Changing a minibinder against a Cytophaga kinase

The target was a kinase from Cytophaga, possibly a single domain of it: MIPALILVCGLPGSGKSFFAHHLSKKTAVLYLNSDLLRKELFPDKRSYSEPEKQFVYDTLLARTQSALFDHKPVLVDATFYKQELRIPFYALAQKNNIPLYIFYITADEALIKERTSVTRTDSEADFSVYVKLKDLFEPITLPYKTLVSDKNNIDTLLTNALTYLSNGKK

The starting minibinder: RRREREFRRFFERRAREYLGDAFPEDDIRFLEFIYLAAIELGLSLDEVERAARRAARIIDPDPPEELLEFLRDVREKFRRLFQ

The two are predicted to dock like this:
Amino acid sequence: MIPALILVCGLPGSGKSFFAHHLSKKTAVLYLNSDLLRKELFPDKRSYSEPEKQFVYDTLLARTQSALFDHKPVLVDATFYKQELRIPFYALAQKNNIPLYIFYITADEALIKERTSVTRTDSEADFSVYVKLKDLFEPITLPYKTLVSDKNNIDTLLTNALTYLSNGKK
Amino acid sequence: RRREREFRRFFERRAREYLGDAFPEDDIRFLEFIYLAAIELGLSLDEVERAARRAARIIDPDPPEELLEFLRDVREKFRRLFQ
Repeated sequence: MIPALILVCGLPGSGKSFFAHHLSKKTAVLYLNSDLLRKELFPDKRSYSEPEKQFVYDTLLARTQSALFDHKPVLVDATFYKQELRIPFYALAQKNNIPLYIFYITADEALIKERTSVTRTDSEADFSVYVKLKDLFEPITLPYKTLVSDKNNIDTLLTNALTYLSNGKK
Repeated sequence: RRREREFRRFFERRAREYLGDAFPEDDIRFLEFIYLAAIELGLSLDEVERAARRAARIIDPDPPEELLEFLRDVREKFRRLFQ
């Protein structure tokens, strides 16, 4: 694959990371995931505080830069709910003169509620995080592709994503 | 538009004054992109400062004083024009 930066955005419960992981395998790109990175950086206790979030995104950006300087395509999987978090990645794509692709993964709200209720003790807290982040999610202002996650439609999402990636090379 | 053009001229002039040839042009454009995007999107001073500090660490994990002074001047200009 030609060096490119792929951002996969979405709210908790949207199926974002399942899609992002499968796309990374299908395209053989380097996969960076904010939740996995948070566990790596804070293995004992994760506060989810603003300083912790900033450090996670600092590290995501640094690893993205390292991969791009090595001419490796990279997929970054994070909520990306604010422009402030997105702009440094946009700037990296521009700096490296490479294509930027943005996927926004969503799902029907009833399905999201079902997905966030799998762990009984945390189900309403997980859905309340979804609701809070939905209210805070700033519009994506660059070209992007919306993919709607549903039960058992991963192959359709991947086909649509691969089509988008090939058409965006113009 | 008038304030964005004034900011761009300030940024580019100050970059030459403080940084000269110490940094590749790509690094300067990387920082400039962040500020111009912040202006277009209406980001607050705190938001652009966080993004710019993150970008500065990409350019140099231990930023030299010249870069820090440059960023302080650019932040103050941003504040005056857009906050």

All structures and binding outcomes here were predicted by computation, and none was measured.

Trial 1. I34Q/A38F changed the binder's second helix, where Ile34 lay against the target's Ile87 and Ala91, and Ala38 grazed Ile87. Predicted binding was greatly reduced, and no reliable binding arrangement emerged. A polar amide may have suited this nonpolar patch poorly, or the phenyl ring may have lacked room.

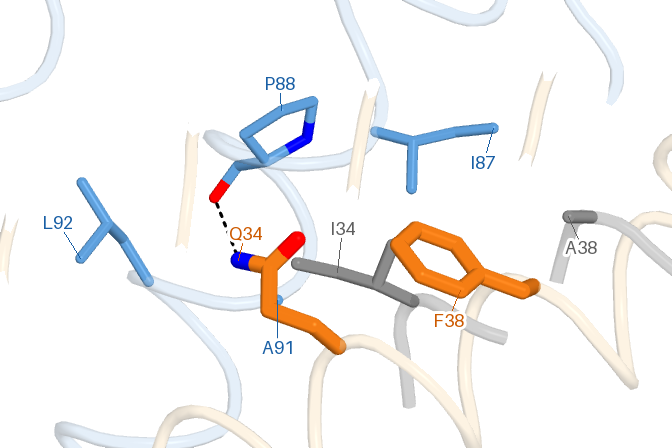
I34Q/A38F beside target Ile87, Pro88, Ala91 and Leu92, with old side chains gray, new ones orange and target residues blue. Throughout, dashed lines are the polar contacts of just the one model drawn; the text follows the consensus of the predictions, so the two can differ.

Trial 2. A37M/K77E replaced Ala37, which touched target Ile87 from helix 2, and Lys77, which had no lasting target contact from helix 4. The predicted effect was positive, and this became the running best. Met37 reached Tyr90 as well as Ile87, plausibly covering more nonpolar surface. Glu77 stayed clear of the target, though it may have contributed indirectly.

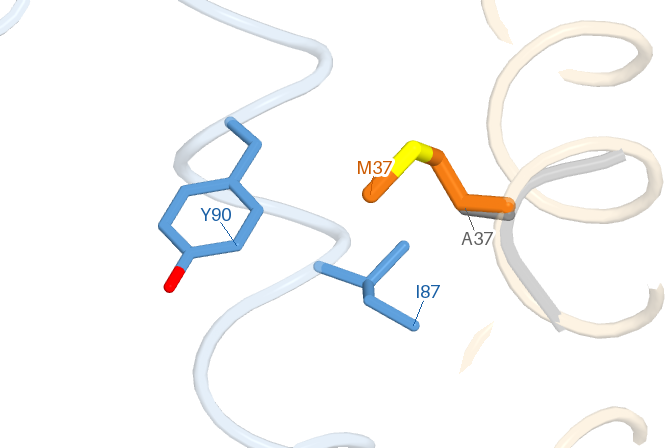
A37M with target Ile87 and Tyr90.

Trial 3. E47R/R54N/L68E altered helices 3 and 4. Glu47 formed a salt bridge with target Lys82 but sat near the like-charged Glu84 and Glu138. Arg54 hydrogen-bonded to target Gln54, lay along Tyr57 and Leu61, and paired with Asp58. Leu68 made no steady contact. The predicted effect was strongly negative, leaving the binder's placement uncertain. Both salt bridges were given up, but no single change could be blamed.

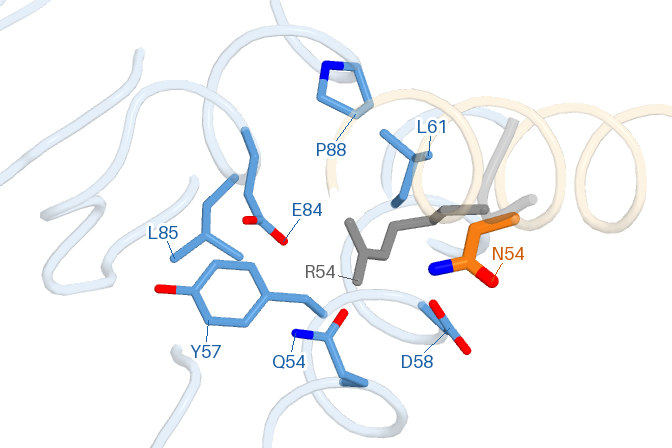
R54N, overlaid on the earlier design's pose, near target Tyr57, Asp58 and Leu61.

Trial 4. E47F/R50V/L68I replaced the noncontacting Leu68 and two helix 3 residues: Glu47, paired with target Lys82, and Arg50, paired with Glu84. Predicted binding was sharply reduced, with no dependable model of the complex. Hydrophobic side chains probably made poor partners for this charged area.

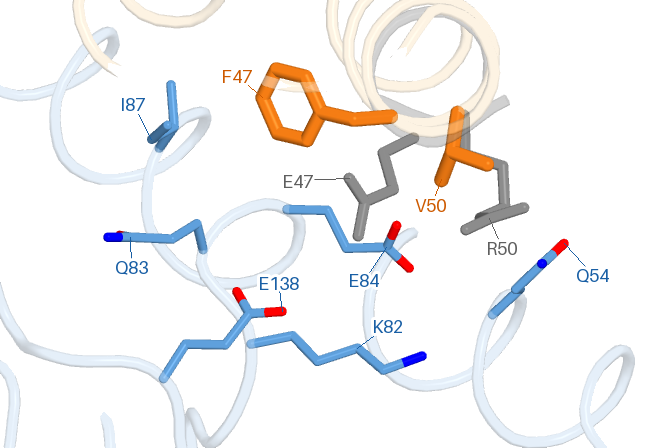
E47F/R50V among target Lys82, Glu84 and Glu138.

Trial 5. A38N/R54Q put amides in place of Ala38, which brushed target Ile87, and Arg54, the partner of Asp58. The predicted effect was heavily negative, and the binder could not be placed with confidence. Glutamine lacked arginine's charge, but crowding or helix destabilization by Asn38 was also possible.

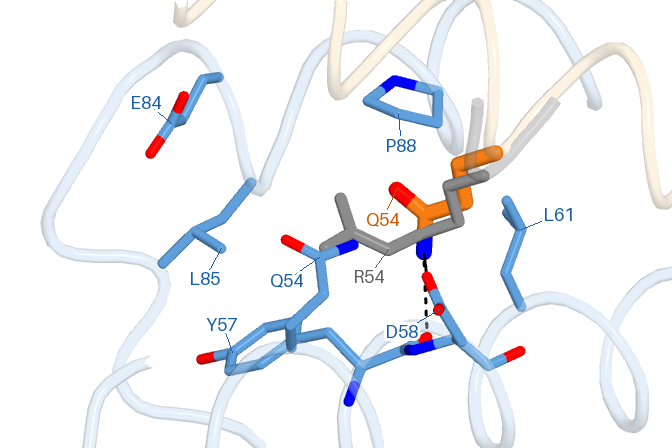
R54Q near target Gln54, Tyr57, Asp58 and Leu61.

Trial 6. F30A/I34L/M37R ran along helix 2. Phe30 rested on target Ala91, Leu92 and Lys95, Ile34 on Ile87 and Ala91, and Met37 on Ile87 and Tyr90. Predicted binding was much reduced, and no trustworthy pose resulted. Removing a large ring while adding a charge probably disrupted the hydrophobic face.

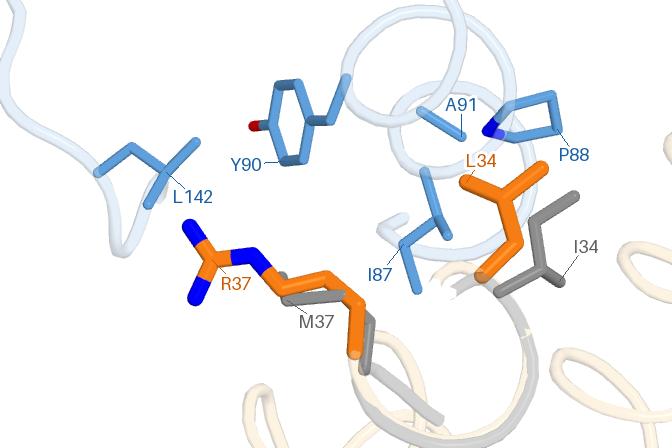
M37R/I34L, overlaid on the earlier design's pose, with target Ile87, Tyr90 and Ala91.

Trial 7. E47D/R54E shortened Glu47, beside target Lys82, and reversed the charge of Arg54, opposite Asp58. The predicted effect was markedly negative. Asp47 kept the contacts of the glutamate. Glu54 still hydrogen-bonded to target Gln54 but lost Tyr57 and Leu61 and brought negative charge close to Asp58 and Glu84, making repulsion a likely cause.

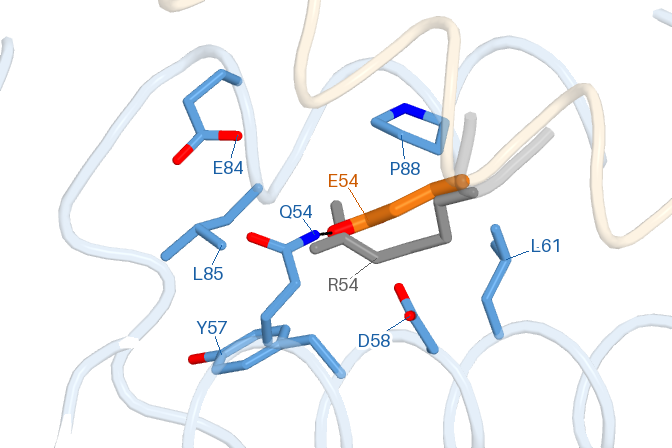
R54E near target Gln54, Asp58 and Glu84.

Trial 8. A51V/R54F changed two helix 3 residues: Ala51, which touched target Pro88, and Arg54, which spanned Gln54, Tyr57, Asp58 and Leu61. Predicted binding was reduced by a wide margin. Val51 touched Glu84 as well as Pro88, while Phe54 met only Asp58 and Leu61. Nonpolar bulk against the two carboxylates may have shielded them from water without supplying a partner.

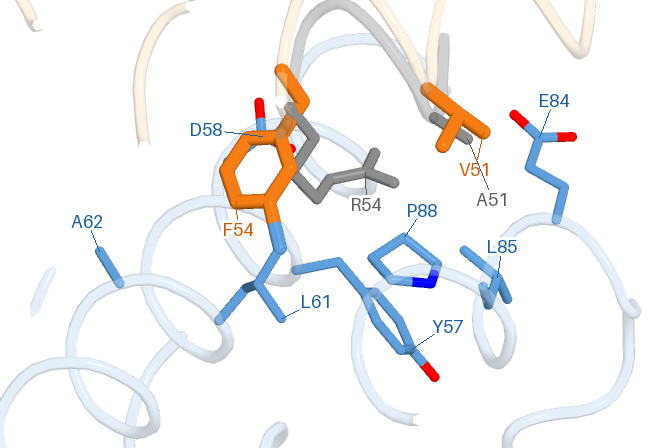
R54F/A51V with target Asp58, Leu61, Glu84 and Pro88.

Trial 9. R50Y/R54S removed the arginines paired with target Glu84 and Asp58. The predicted effect was negative. Tyr50 lay against the target's Gln54, Glu84 and Leu85, and Ser54 hydrogen-bonded to Asp58. The binder's Leu43 lost Glu84, and its Glu47 lost Lys82. The neutral contacts apparently did not make up for the missing charge pairs.

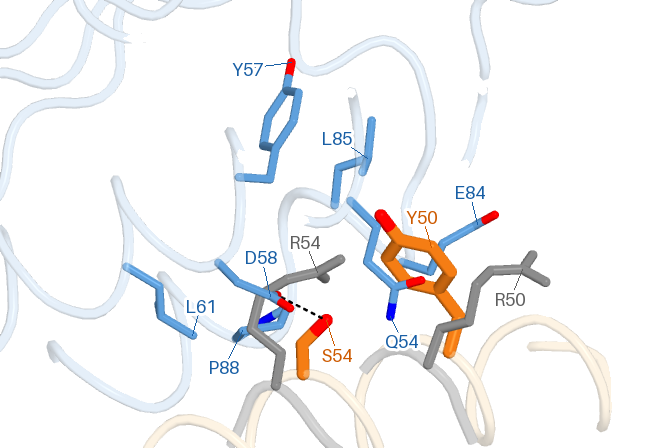
R54S/R50Y with target Gln54, Asp58, Glu84 and Leu85.

Trial 10. F33W/R57H replaced Phe33 of helix 2, which contacted target Tyr90, Ala91 and Gln94, and Arg57 of helix 3, which paired with Asp58. Predicted binding was substantially reduced. Trp33 touched only Gln94 and Lys95, and His57 made no lasting contact. The binder's Arg53 picked up Asp58, but its Glu47 and Arg54 lost contacts, suggesting that the larger ring or the missing arginine had unsettled the fit.

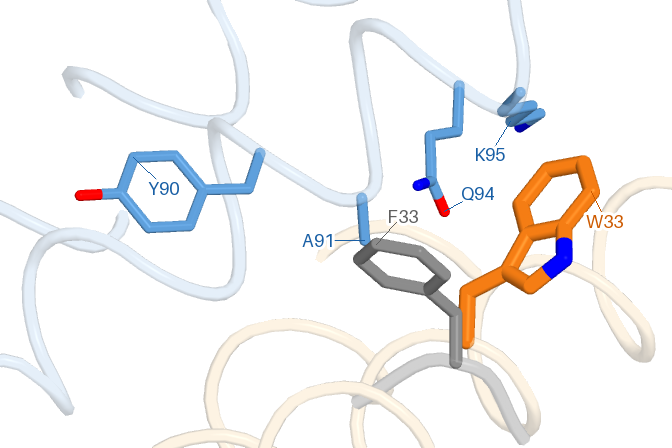
F33W with target Tyr90, Ala91, Gln94 and Lys95.

Trial 11. E47Q/R54A neutralized Glu47, which lay between target Lys82 and two glutamates, and truncated Arg54, the partner of Asp58. Predicted binding was essentially unchanged, and the running best stayed. Gln47 hydrogen-bonded to Glu84, while Ala54 only skimmed Asp58 and Leu61. Relief of repulsion at position 47 may have offset the lost contacts. Arg54 was therefore not indispensable, and its removal alone need not explain the earlier losses.

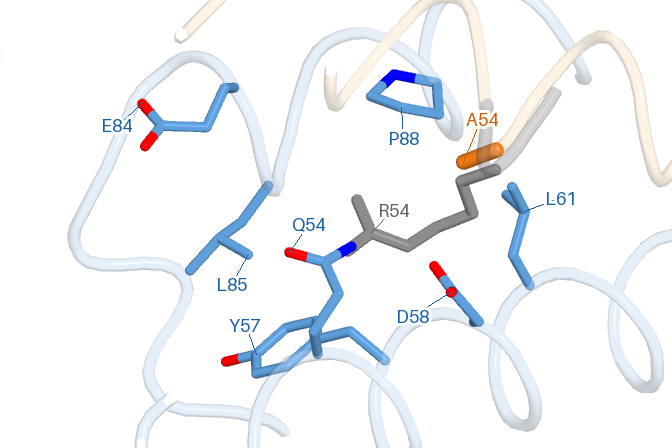
R54A near target Tyr57, Asp58 and Leu61.

Trial 12. I34V/I58V trimmed Ile34, against target Ile87 and Ala91, and Ile58 of helix 3, against Leu61, Ala62 and Gln65. Predicted binding was improved, and both changes entered the running best. Val34 kept Ile87, and Val58 kept Leu61 and Gln65. The contacts did not explain the gain, though smaller side chains may have let the helices sit more comfortably.

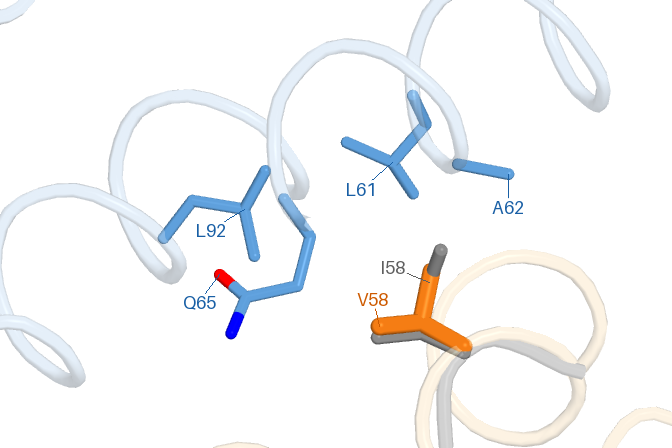
I58V with target Leu61, Ala62 and Gln65.

Trial 13. M37Y/L43D replaced Met37, on target Ile87 and Tyr90, and Leu43, which touched Glu84 and Ile87 from the loop after helix 2. The predicted effect was severely negative, with no credible docked structure. Aspartate would have put a charge beside both an acid and a hydrophobic side chain, and the rigid tyrosine may also have fitted poorly.

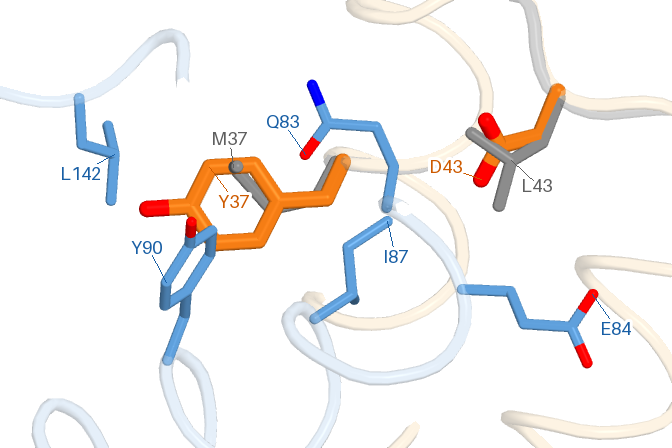
M37Y/L43D, overlaid on the earlier design's pose, with target Glu84, Ile87 and Tyr90.

Trial 14. L41H/E47R changed Leu41, which met target Gln83, Ile87 and Thr141 from the end of helix 2, and Glu47, the partner of Lys82. Predicted binding was reduced. His41 hydrogen-bonded to Thr141 and touched Ile87, Tyr90 and Leu142, while Arg47 paired with Glu84 and Glu138. These contacts looked favorable, but the binder's Asp27 lost its salt bridge to Lys95, Phe33 lost Tyr90 and Val34 lost Ile87. Helix 2 may have shifted at some cost.

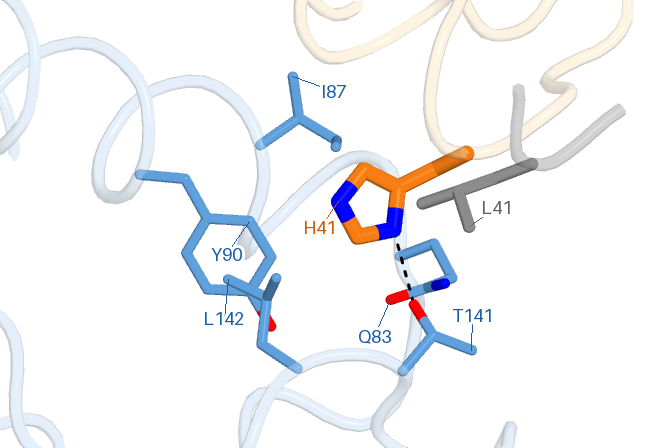
L41H with target Ile87, Tyr90, Thr141 and Leu142.

Trial 15. F33L/M37A/L41H changed three helix 2 residues. Phe33 had touched target Tyr90, Ala91 and Gln94; Met37, Ile87 and Tyr90; and Leu41, Gln83, Ile87 and Thr141. The predicted effect was positive, making this the running best. Leu33 met Ala91, Gln94 and Lys95, Ala37 kept Ile87, and His41 made the same contacts as in trial 14. Smaller neighbors may have left histidine room beside Tyr90, although the retention of Glu47 also distinguished the two trials.

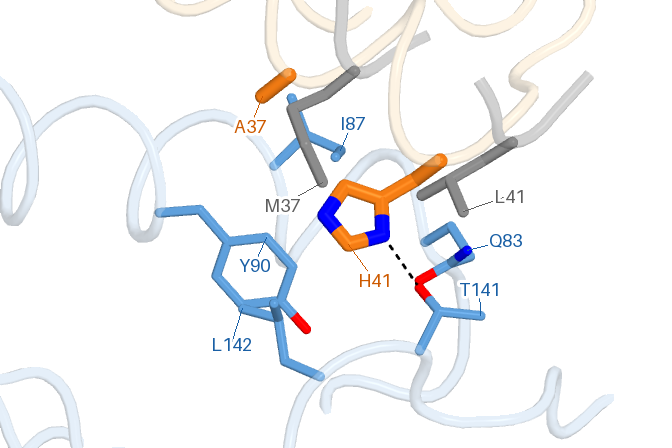
L41H/M37A with target Ile87, Tyr90, Thr141 and Leu142.

Trial 16. L33V/R50W/R57K replaced Leu33, on target Ala91, Gln94 and Lys95; Arg50, paired with Glu84; and Arg57, which bonded to Gln54 and Asp58. Predicted binding was greatly reduced, so the changes were dropped. Val33 lost Lys95, and Lys57 touched Asp58 without a salt bridge. Trp50 hydrogen-bonded to the target's Glu50 and lay against its Gln54, Tyr57, Glu84 and Leu85. Broader packing probably could not replace the two charge pairs.

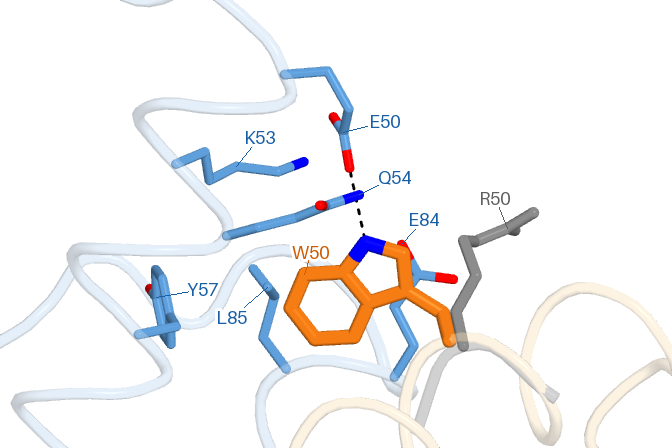
R50W with target Glu50, Gln54, Tyr57, Glu84 and Leu85.

The best design overall came from trial 15 and carried F33L/I34V/L41H/I58V/K77E, with position 37 back to alanine. Its interface was modelled with confidence, and its predicted binding was greatly improved over the start.

Final sequence: RRREREFRRFFERRAREYLGDAFPEDDIRFLELVYLAAIEHGLSLDEVERAARRAARVIDPDPPEELLEFLRDVREEFRRLFQ

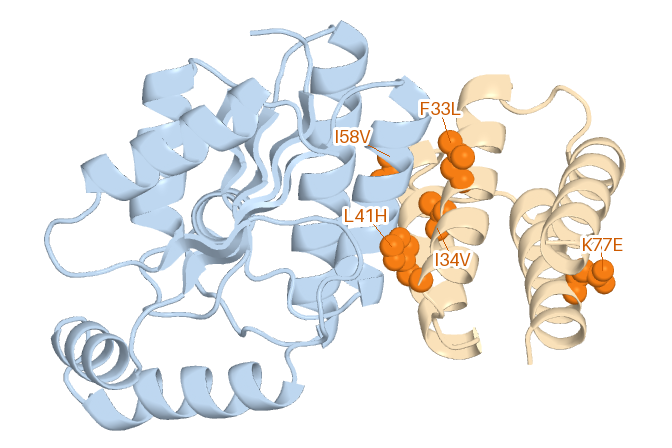
The final complex, with the target pale blue, the binder pale orange and side chains that differ from the start as orange spheres.

The predictions favored a hydrophobic face on helix 2 against the target's Ile87, Pro88, Ala91 and Leu92. This meant phenylalanine at binder position 30, compact leucine, valine and alanine at 33, 34 and 37, and leucine at loop position 43. Alongside these smaller residues, histidine at 41 reached Tyr90 and Leu142 and hydrogen-bonded to Thr141. At the other end, the binder's Asp26 paired with Lys95.

On helix 3, the predictions favored arginines at 50 and 57, facing target Glu84 and Asp58, with small nonpolar residues at 51 and 58 against Pro88 and Leu61. Arginine also suited position 54, although alanine was tolerated there together with Gln47.

Designs fared worse in prediction with acids at 43 or 54, aromatic residues in place of the arginines, larger residues at 38, or polar and charged groups on the hydrophobic face at 34 and 37. Because changes were always made in groups, these preferences are inferences about combinations, and additional contacts alone did not reliably improve predicted binding.